Student: The target is an HPt domain-containing protein from a Rhodospirillaceae bacterium. The site is mostly helical, with oily leucine, methionine, phenylalanine and valine side chains lying among polar histidine, asparagine and glutamate. How does a binder cover the oil and still satisfy the polar groups? Here are the sequences.

Target: MASEPGPAIDLDHLGIYTQGNRDLELELLTMFLPNAQGYVDAMAEQAEVVHDSEAWWMSAHSLKGVSLGVGAGQLAELAEAAELLRDGAAHRRQEQIAALRSALERVRRFVAELG
Starting minibinder: MLKRFLKALIKALEKAKKESSGIEAEILEDVIEQLKEAAETEDEDEIAKRIEKVHKEASELYEKHGIPENYGFGILTLVADIAINLRKEKIAKQ

Co-folded model of the target and the binder:
């Protein structure tokens, strides 16, 4: 059953750690984006190359962690689903990469509008 | 810059510790103590090295005890990644 999508970033969650400091929030999110992009790019490379399921899992796991940290709930959920594809078919991994890229673009636009 | 991220990270970990128990709470208490000590230094290279060390040690303990990572740990991972990347950029420019 599909749930209503939440905000790209849960700012209430992030604000707990930054004590409402908008400059710090923007700085953290601005650095989060290229790190998250790097994990997605690494996963895309591994989805095309013969089965290195540990590398795929490690990238997905890291993306899930950092996404949870900043409050990127959709991205974290998709990264968790990606973890479950470590032994899955390549076309399923490629579909997951497309979903991850879409969710990451959602976050990127949210951050651009915030700053 | 890392010092401001470090303060946010400590707060995230304190919240995660409050919601944990047993060995996880003990791990997080040690992590928080080491990060608070790192926050007292002014040398960003030393701060980065301490963050990286703490992240590695905590990751090993979480894996050893089968503990699922939490949102505070996610912030620790992100800040460690940032620290590594900032040092790489600094070295590449030199």
């Amino acid at each position: 059953m599909a749930s209503e999508p939440g905000p790209a970033i849960d700012l209430d969650h992030l604000g707990i750690y930054t004590q409402g400091n908008r400059d710090l929030e923007l700085e953290l999110l601005t650095m989060f984006l290229p790190n998250a992009q790097g994990y997605v790019d690494a996963m895309a490379e591994q989805a095309e190359v013969v089965h290195d399921s540990e590398a795929w899992w490690m990238s997905a796991h890291s993306l899930k962690g950092v996404s949870l940290g900043v409050g990127a709930g959709q991205l974290a959920e998709l990264a968790e689903a990606a973890e479950l594809l470590r032994d899955g078919a390549a076309h399923r991994r490629q579909e997951q990469i497309a979903a991850l890229r879409s969710a990451l673009e959602r976050v990127r636009r949210f951050v651009a509008e915030l700053g | 810059m890392l010092k401001r991220f470090l303060k946010a990270l400590i707060k995230a970990l304190e919240k995660a510790k409050k919601e944990s128990s047993g060995i996880e709470a003990e791990i997080l208490e040690d992590v928080i103590e080491q990060l608070k000590e790192a926050a007292e230094t002014e040398d960003e290279d030393e701060i980065a090295k301490r963050i990286e060390k703490v992240h590695k040690e905590a990751s090993e303990l979480y894996e050893k005890h089968g503990i699922p990572e939490n949102y505070g740990f996610g912030i620790l991972t992100l800040v460690a990644d940032i620290a590594i990347n900032l040092r790489k950029e600094k070295i590449a420019k030199q």

Tutor: The starting design does it mainly with its helices 1 and 4. On helix 1, the binder's Phe5 covers the target's Leu24, Glu27, Leu28 and Met31, while Ala8 and Ala12 sit against Tyr17. On helix 4, Leu78 meets the target's Phe32 and Val66, and Ile82 meets Met31. Polar links surround these. All the structures and binding verdicts here are computed, not measured, so real binding remains unknown. The starting design is the first parent sequence, and a mutant replaces it only if it is predicted to bind better.

Student: The first mutant has two mutations on the binder's helix 4: tyrosine 71 to threonine and leucine 78 to glycine. What happens?

Tutor: Computed binding goes down by a large margin, and the parent sequence stays. There, Tyr71 touches the target's His13, and Leu78 fills in against Phe32 and Val66. The mutant's placement is too uncertain for its contacts to be read. Lost oily bulk may be the reason, since glycine has no side chain to offer Phe32 and Val66, but the pair can't be separated.

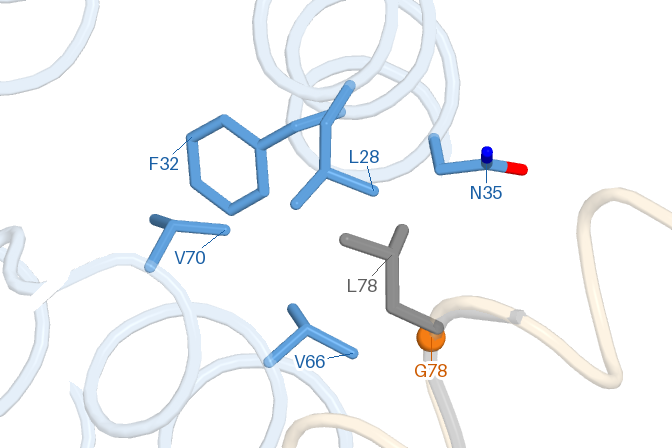
Leucine 78 to glycine, laid onto the earlier design's pose, with the old side chain gray, the new residue orange and the target's Leu28, Phe32, Asn35, Val66 and Val70 blue. Here and below, any dashes link polar atoms that lie close in one sampled model; the discussion ignores those that don't recur across predictions.

Student: Next, on helix 1: phenylalanine 5 to asparagine, with alanine 8 to tyrosine.

Tutor: This mutant is predicted to bind worse, so the parent sequence is unchanged. Phe5 covers the target's Leu24, Glu27, Leu28 and Met31, whereas Asn5 only grazes the first three. Tyr8 reaches Tyr17, Thr18 and Leu24, where Ala8 touched Tyr17 alone, and the binder's Met1 picks up Met31. Those gains don't make up the difference. A likely reason is that asparagine is too polar for the leucines, though the two mutations came together.

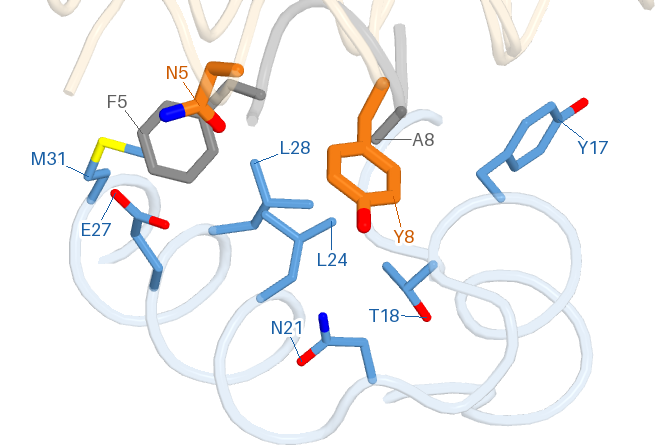
Phenylalanine 5 to asparagine and alanine 8 to tyrosine, with the target's Tyr17, Thr18, Asn21, Leu24, Glu27, Leu28 and Met31.

Student: What about larger side chains on helix 4: leucine 78 to phenylalanine and isoleucine 82 to phenylalanine?

Tutor: A large predicted loss; the parent sequence holds. Leu78 sits on the target's Phe32 and Val66, and Ile82 on Met31. With both replaced, the model can't settle on a placement, so no new contacts can be trusted. The added aromatic bulk may not fit, but which position suffers more is unknown.

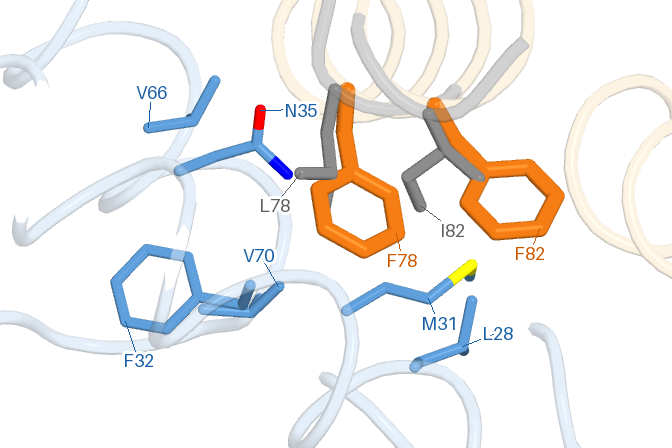
Leucine 78 and isoleucine 82, both to phenylalanine, with the target's Leu28, Met31, Phe32, Asn35, Val66 and Val70.

Student: Now leucine 78 to phenylalanine again, this time with alanine 12 to serine on helix 1.

Tutor: Predicted binding is again greatly reduced, and the parent sequence stays. Ala12 rests against the target's Tyr17, and Leu78 against Phe32 and Val66; in the mutant neither position can be read with confidence. Phe78 is common to both failed pairs, which makes its size a reasonable suspect, but it has not been tested alone.

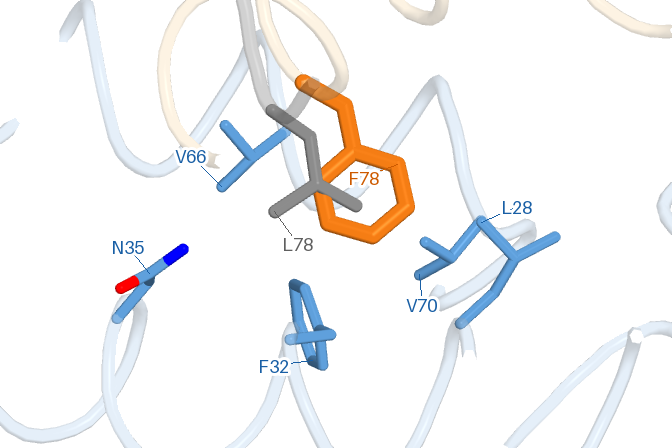
Leucine 78 to phenylalanine, with the target's Leu28, Phe32, Asn35, Val66 and Val70.

Student: Then two polar residues: arginine 4 to leucine on helix 1, and glutamate 69 to methionine in the loop before helix 4.

Tutor: Predicted binding is unchanged, so the parent sequence is kept. Arg4 forms a salt bridge with the target's Glu27, while Leu4 just brushes Leu24. Glu69 hydrogen-bonds to His61; Met69 instead lies over His61, Lys64 and Gly65. Nearby, the binder's Asp81 gains a hydrogen bond to Asn35 as Asn85 loses its own. Perhaps methionine's oily contacts offset the lost polar ones.

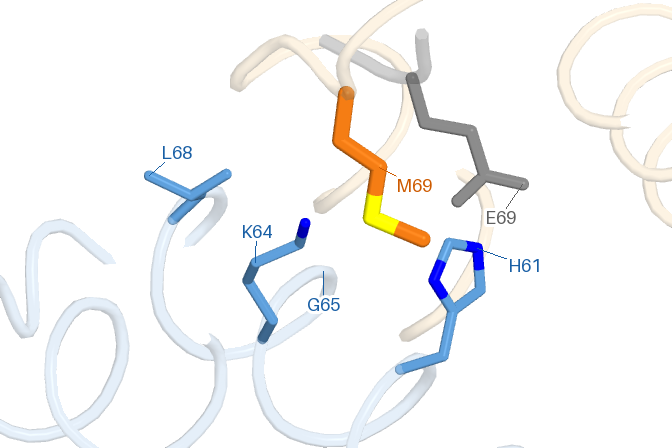
Glutamate 69 to methionine, with the target's His61, Lys64, Gly65 and Leu68.

Student: Another pair: glutamate 69 to aspartate, and glycine 74 to proline on helix 4.

Tutor: This one is predicted to be harmless, no better and no worse, and the parent sequence remains. Asp69 loses the hydrogen bond to the target's His61 and holds nothing steadily; it keeps the charge but is shorter, which may be why. Gly74 has only light contact with Gly65, Val66 and Gly69, while Pro74 rests on Leu68. Around them, Tyr71 lets go of His13 and Ile75 of Gly69, Thr77 shifts from Val66 to Gly65, Leu78 gains Gly69, and Met1 gains Met31.

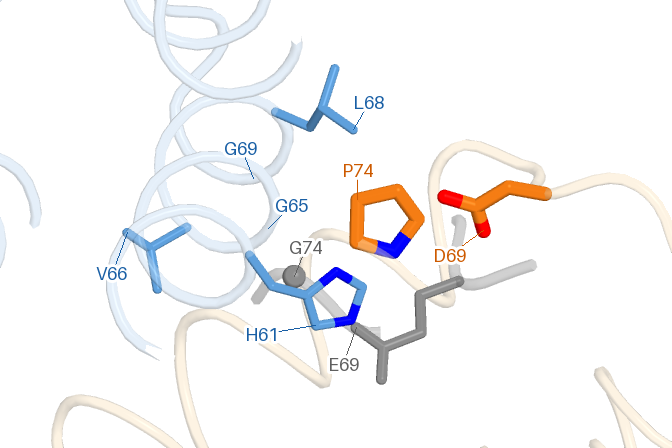
Glycine 74 to proline and glutamate 69 to aspartate, with the target's His61, Gly65, Val66, Leu68 and Gly69.

Student: Lysine 11 to leucine on helix 1, together with leucine 78 to methionine?

Tutor: Computed binding goes down, and the parent sequence stands. Lys11 lies along the target's Gln19, and Leu11 touches Tyr17 as well. Met78 keeps Phe32 but loses Val66. That lost oily contact may explain the result, though Leu11 can't be cleared of blame.

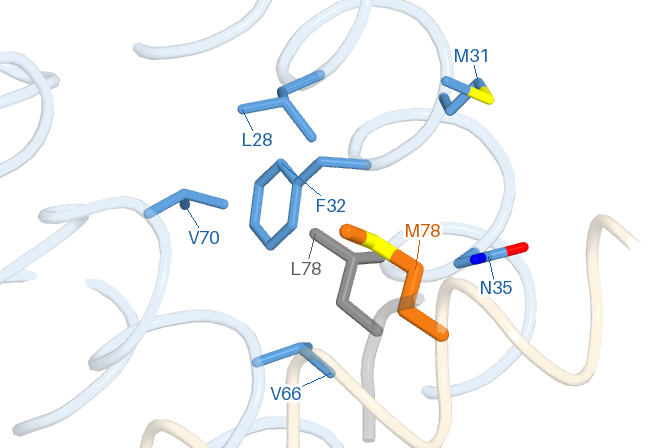
Leucine 78 to methionine, with the target's Leu28, Met31, Phe32, Asn35, Val66 and Val70.

Student: Here is a single mutation: tyrosine 71 to lysine, at the start of helix 4.

Tutor: No change is predicted, so the parent sequence stays as it is. Lys71 still lies against the target's His13, just as Tyr71 does, and Leu78 adds a contact with Val70. With nothing else altered, this suggests that an aromatic ring isn't essential at position 71.

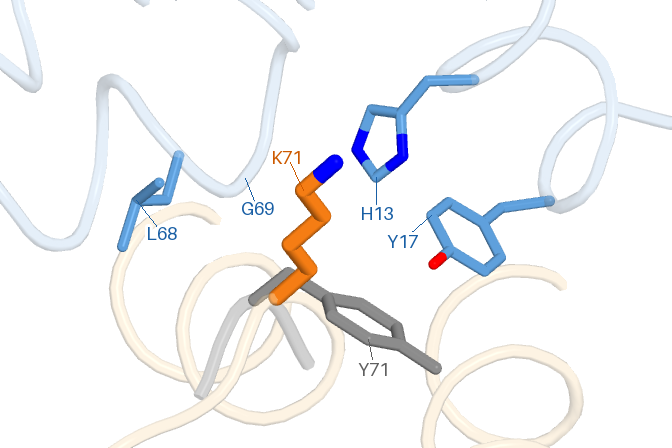
Tyrosine 71 to lysine, with the target's His13, Tyr17, Leu68 and Gly69.

Student: And tyrosine 71 to phenylalanine, with glutamate 69 to arginine?

Tutor: Predicted binding is reduced, and the parent sequence is retained. Yet the contacts look richer. Arg69 still hydrogen-bonds to the target's His61 and also lies against it, and Phe71 touches Tyr17, Leu68 and Gly69 as well as His13. The one listed loss is Lys15's contact with Ile16. The contacts don't explain this outcome.

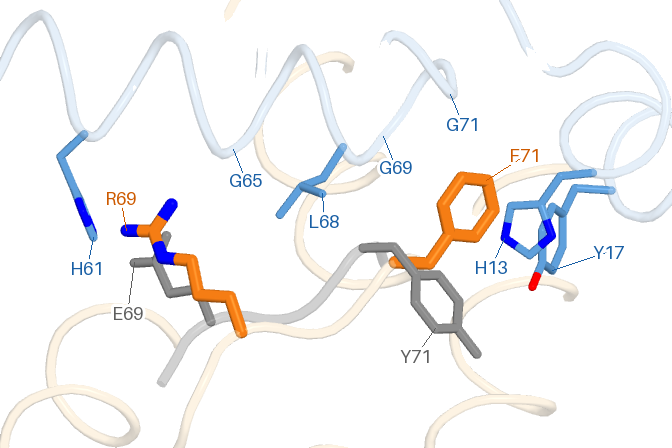
Tyrosine 71 to phenylalanine and glutamate 69 to arginine, with the target's His13, Tyr17, His61, Gly65, Leu68, Gly69 and Gly71.

Student: Back to helix 1: phenylalanine 5 to leucine, alongside glycine 74 to proline.

Tutor: The pair is predicted to be harmless, with no gain, so the parent sequence persists. Leu5 keeps only Leu28 of Phe5's four target contacts, though its backbone hydrogen-bonds to Tyr17. Pro74 rests on Leu68. Met1 gains Met31, Leu9 gains Tyr17 and Tyr71 gains Ile16, while Lys11 loses Gln19, Glu69 loses His61 and Ile75 loses Gly69. Leucine is still oily, which may be why it is tolerated.

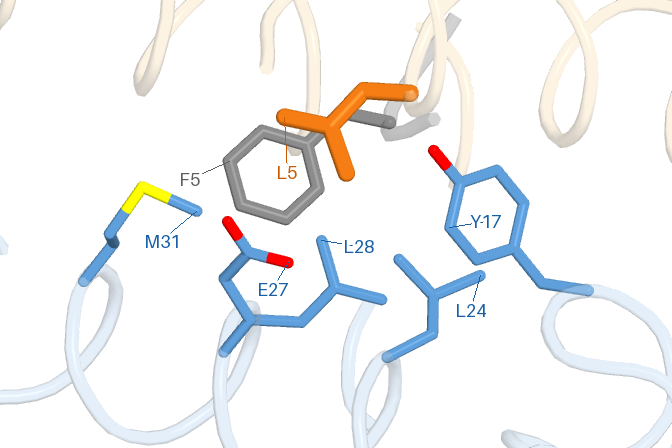
Phenylalanine 5 to leucine, with the target's Tyr17, Leu24, Glu27, Leu28 and Met31.

Student: Aspartate 81 to tryptophan and isoleucine 82 to phenylalanine, neighbors on helix 4?

Tutor: Predicted to be very harmful; the parent sequence stays. Asp81 hydrogen-bonds to the target's Tyr39, and Ile82 covers Met31. The mutant has no placement firm enough to interpret. Tryptophan is far bulkier than aspartate and uncharged, which may matter, but Phe82 changed at the same time.

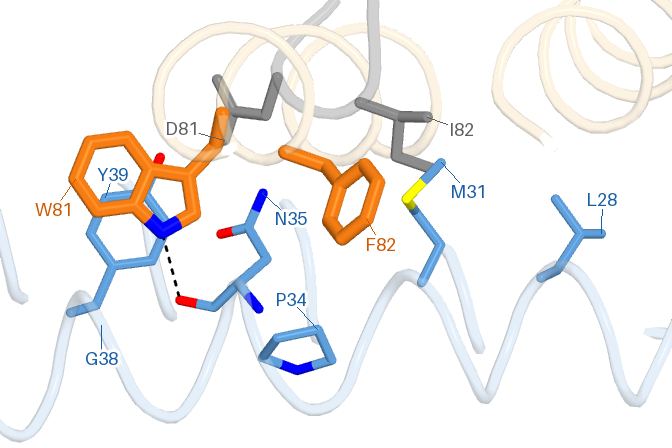
Aspartate 81 to tryptophan and isoleucine 82 to phenylalanine, with the target's Leu28, Met31, Pro34, Asn35, Gly38 and Tyr39.

Student: Lysine 11 to arginine on helix 1, and isoleucine 75 to phenylalanine on helix 4?

Tutor: A large predicted gain, and this mutant becomes the parent sequence. Lys11 only lay along the target's Gln19; Arg11 hydrogen-bonds to it and to the backbone of Tyr17. Ile75 touched Gly69, while Phe75 also reaches Tyr17 and Leu28. Leu78 gains Val70 and Leu86 gains Met31. Phenylalanine's larger oily surface may help, but the credit is shared for now.

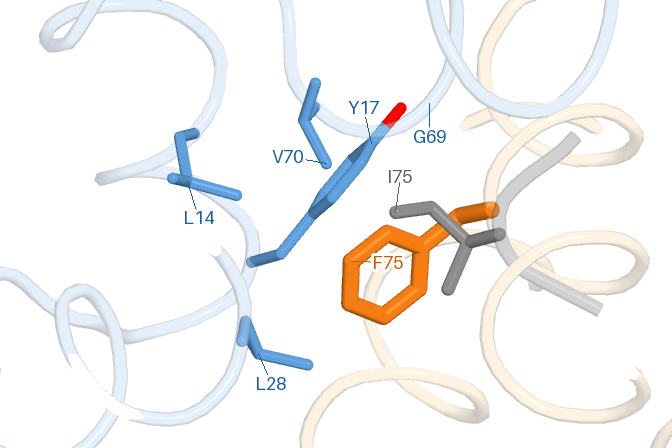
Isoleucine 75 to phenylalanine, with the target's Leu14, Tyr17, Leu28, Gly69 and Val70.

Student: From that new parent, phenylalanine 75 to valine alone?

Tutor: It is predicted to bind worse, so Phe75 stays in the parent sequence. Val75 still touches the target's Tyr17 and Gly69 but no longer reaches Leu28. As the only mutation, it isolates the position: the smaller side chain probably covers too little.

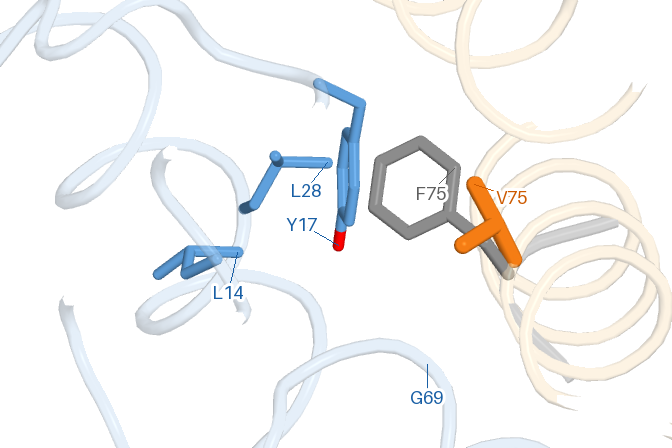
Phenylalanine 75 to valine, with the target's Leu14, Tyr17, Leu28 and Gly69.

Student: Threonine 41 to leucine in a loop, and asparagine 85 to alanine on helix 4?

Tutor: Predicted binding is improved, and both mutations enter the parent sequence. Position 41 has no steady target contact before or after. Asn85 gives up its hydrogen bond to the target's Asn35, but Asp81 now makes one there. Leu78 also gains Asn35 while losing Val70, and Tyr71 gains Tyr17. Asp81 may be covering for the lost asparagine, but neither mutation can claim the gain.

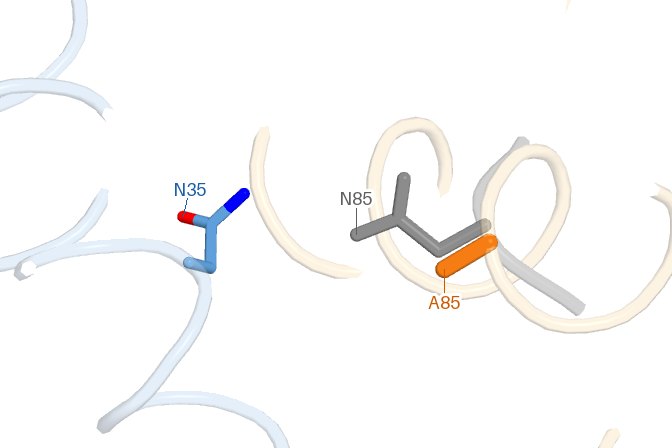
Asparagine 85 to alanine, with the target's Asn35.

Student: Tyrosine 71 to proline, on its own?

Tutor: It is predicted to be helpful, and Pro71 joins the parent sequence. Tyr71 was touching the target's His13, Tyr17 and Leu68; Pro71 keeps only Leu68. The gain belongs to this mutation, but fewer contacts don't explain it.

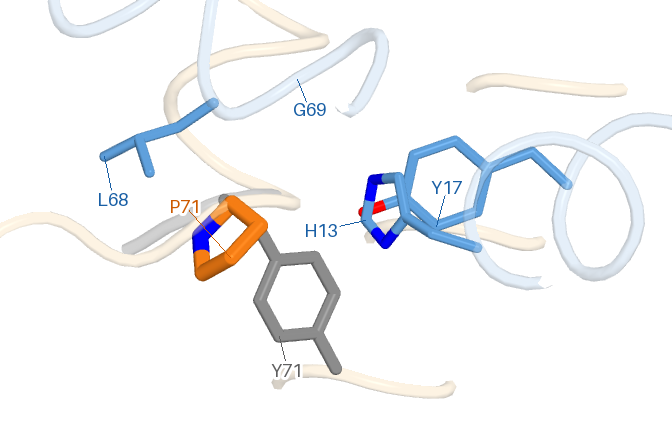
Tyrosine 71 to proline, with the target's His13, Tyr17, Leu68 and Gly69.

Student: And arginine 11 to lysine, with proline 71 to isoleucine?

Tutor: Computed binding drops sharply, and the parent sequence is kept. Lys11 still lies against the target's Tyr17 and Gln19 but loses the hydrogen bond to Tyr17's backbone. Ile71 touches His13 and Tyr17 as well as Leu68, and Leu78 loses Asn35. The missing hydrogen bond may contribute, though the pair can't be split.

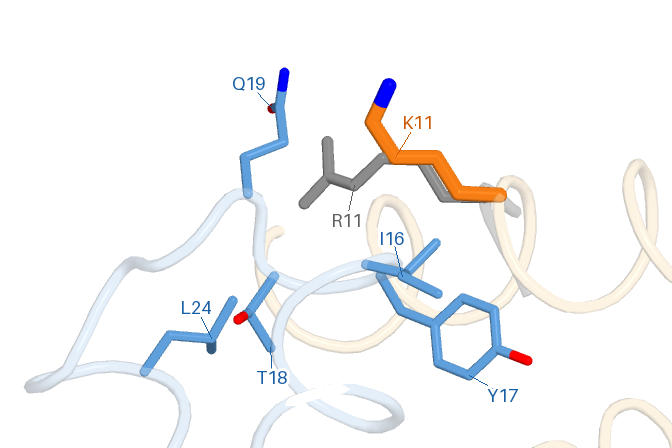
Arginine 11 to lysine, with the target's Ile16, Tyr17, Thr18, Gln19 and Leu24.

Student: Which sequence is best overall, then?

Tutor: The last parent sequence, predicted to bind far better than the start. It carries Arg11, Leu41, Pro71, Phe75 and Ala85.

Best design: MLKRFLKALIRALEKAKKESSGIEAEILEDVIEQLKEAAELEDEDEIAKRIEKVHKEASELYEKHGIPENPGFGFLTLVADIAIALRKEKIAKQ

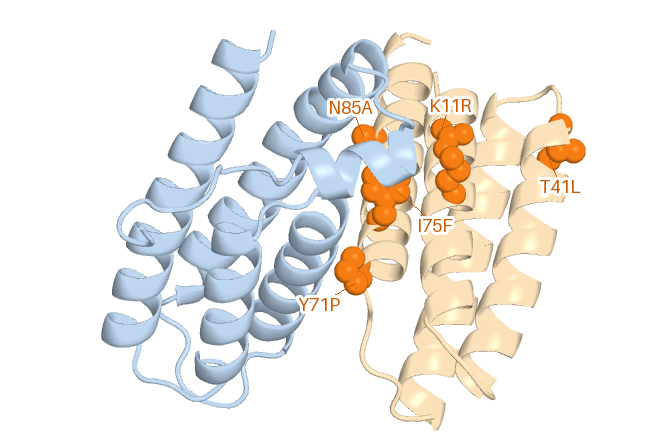
The whole final complex, with the target pale blue, the binder pale orange and the side chains that differ from the start shown as orange spheres.

Student: So what does this target want from a binder?

Tutor: The predictions favor two helices with oily side chains at their core. The clearest lesson is position 75, where a large aromatic side chain spans the target's Tyr17, Leu28 and Gly69, and valine alone is predicted to be worse. At 71, proline is favored for reasons the contacts don't show, and lysine matches tyrosine.

The rest is less certain, because the mutations came in pairs. Keep leucine at 78, against Phe32 and Val66: glycine, phenylalanine and methionine all appear in losing pairs. Keep isoleucine at 82, since phenylalanine there does no better. Position 5 wants an oily side chain; leucine is tolerated in a pair, while asparagine sits in a losing one. At 11, arginine looks better than lysine or leucine, with hydrogen bonding to Tyr17's backbone as the likely advantage.

Among polar positions, Asp81 is worth keeping for Asn35 and Tyr39. The links from Arg4, Glu69 and Asn85 look more replaceable, though arginine at 69 falls in a losing pair. Above all, avoid trimming or overfilling the oily core, and don't judge a mutation by its number of contacts alone.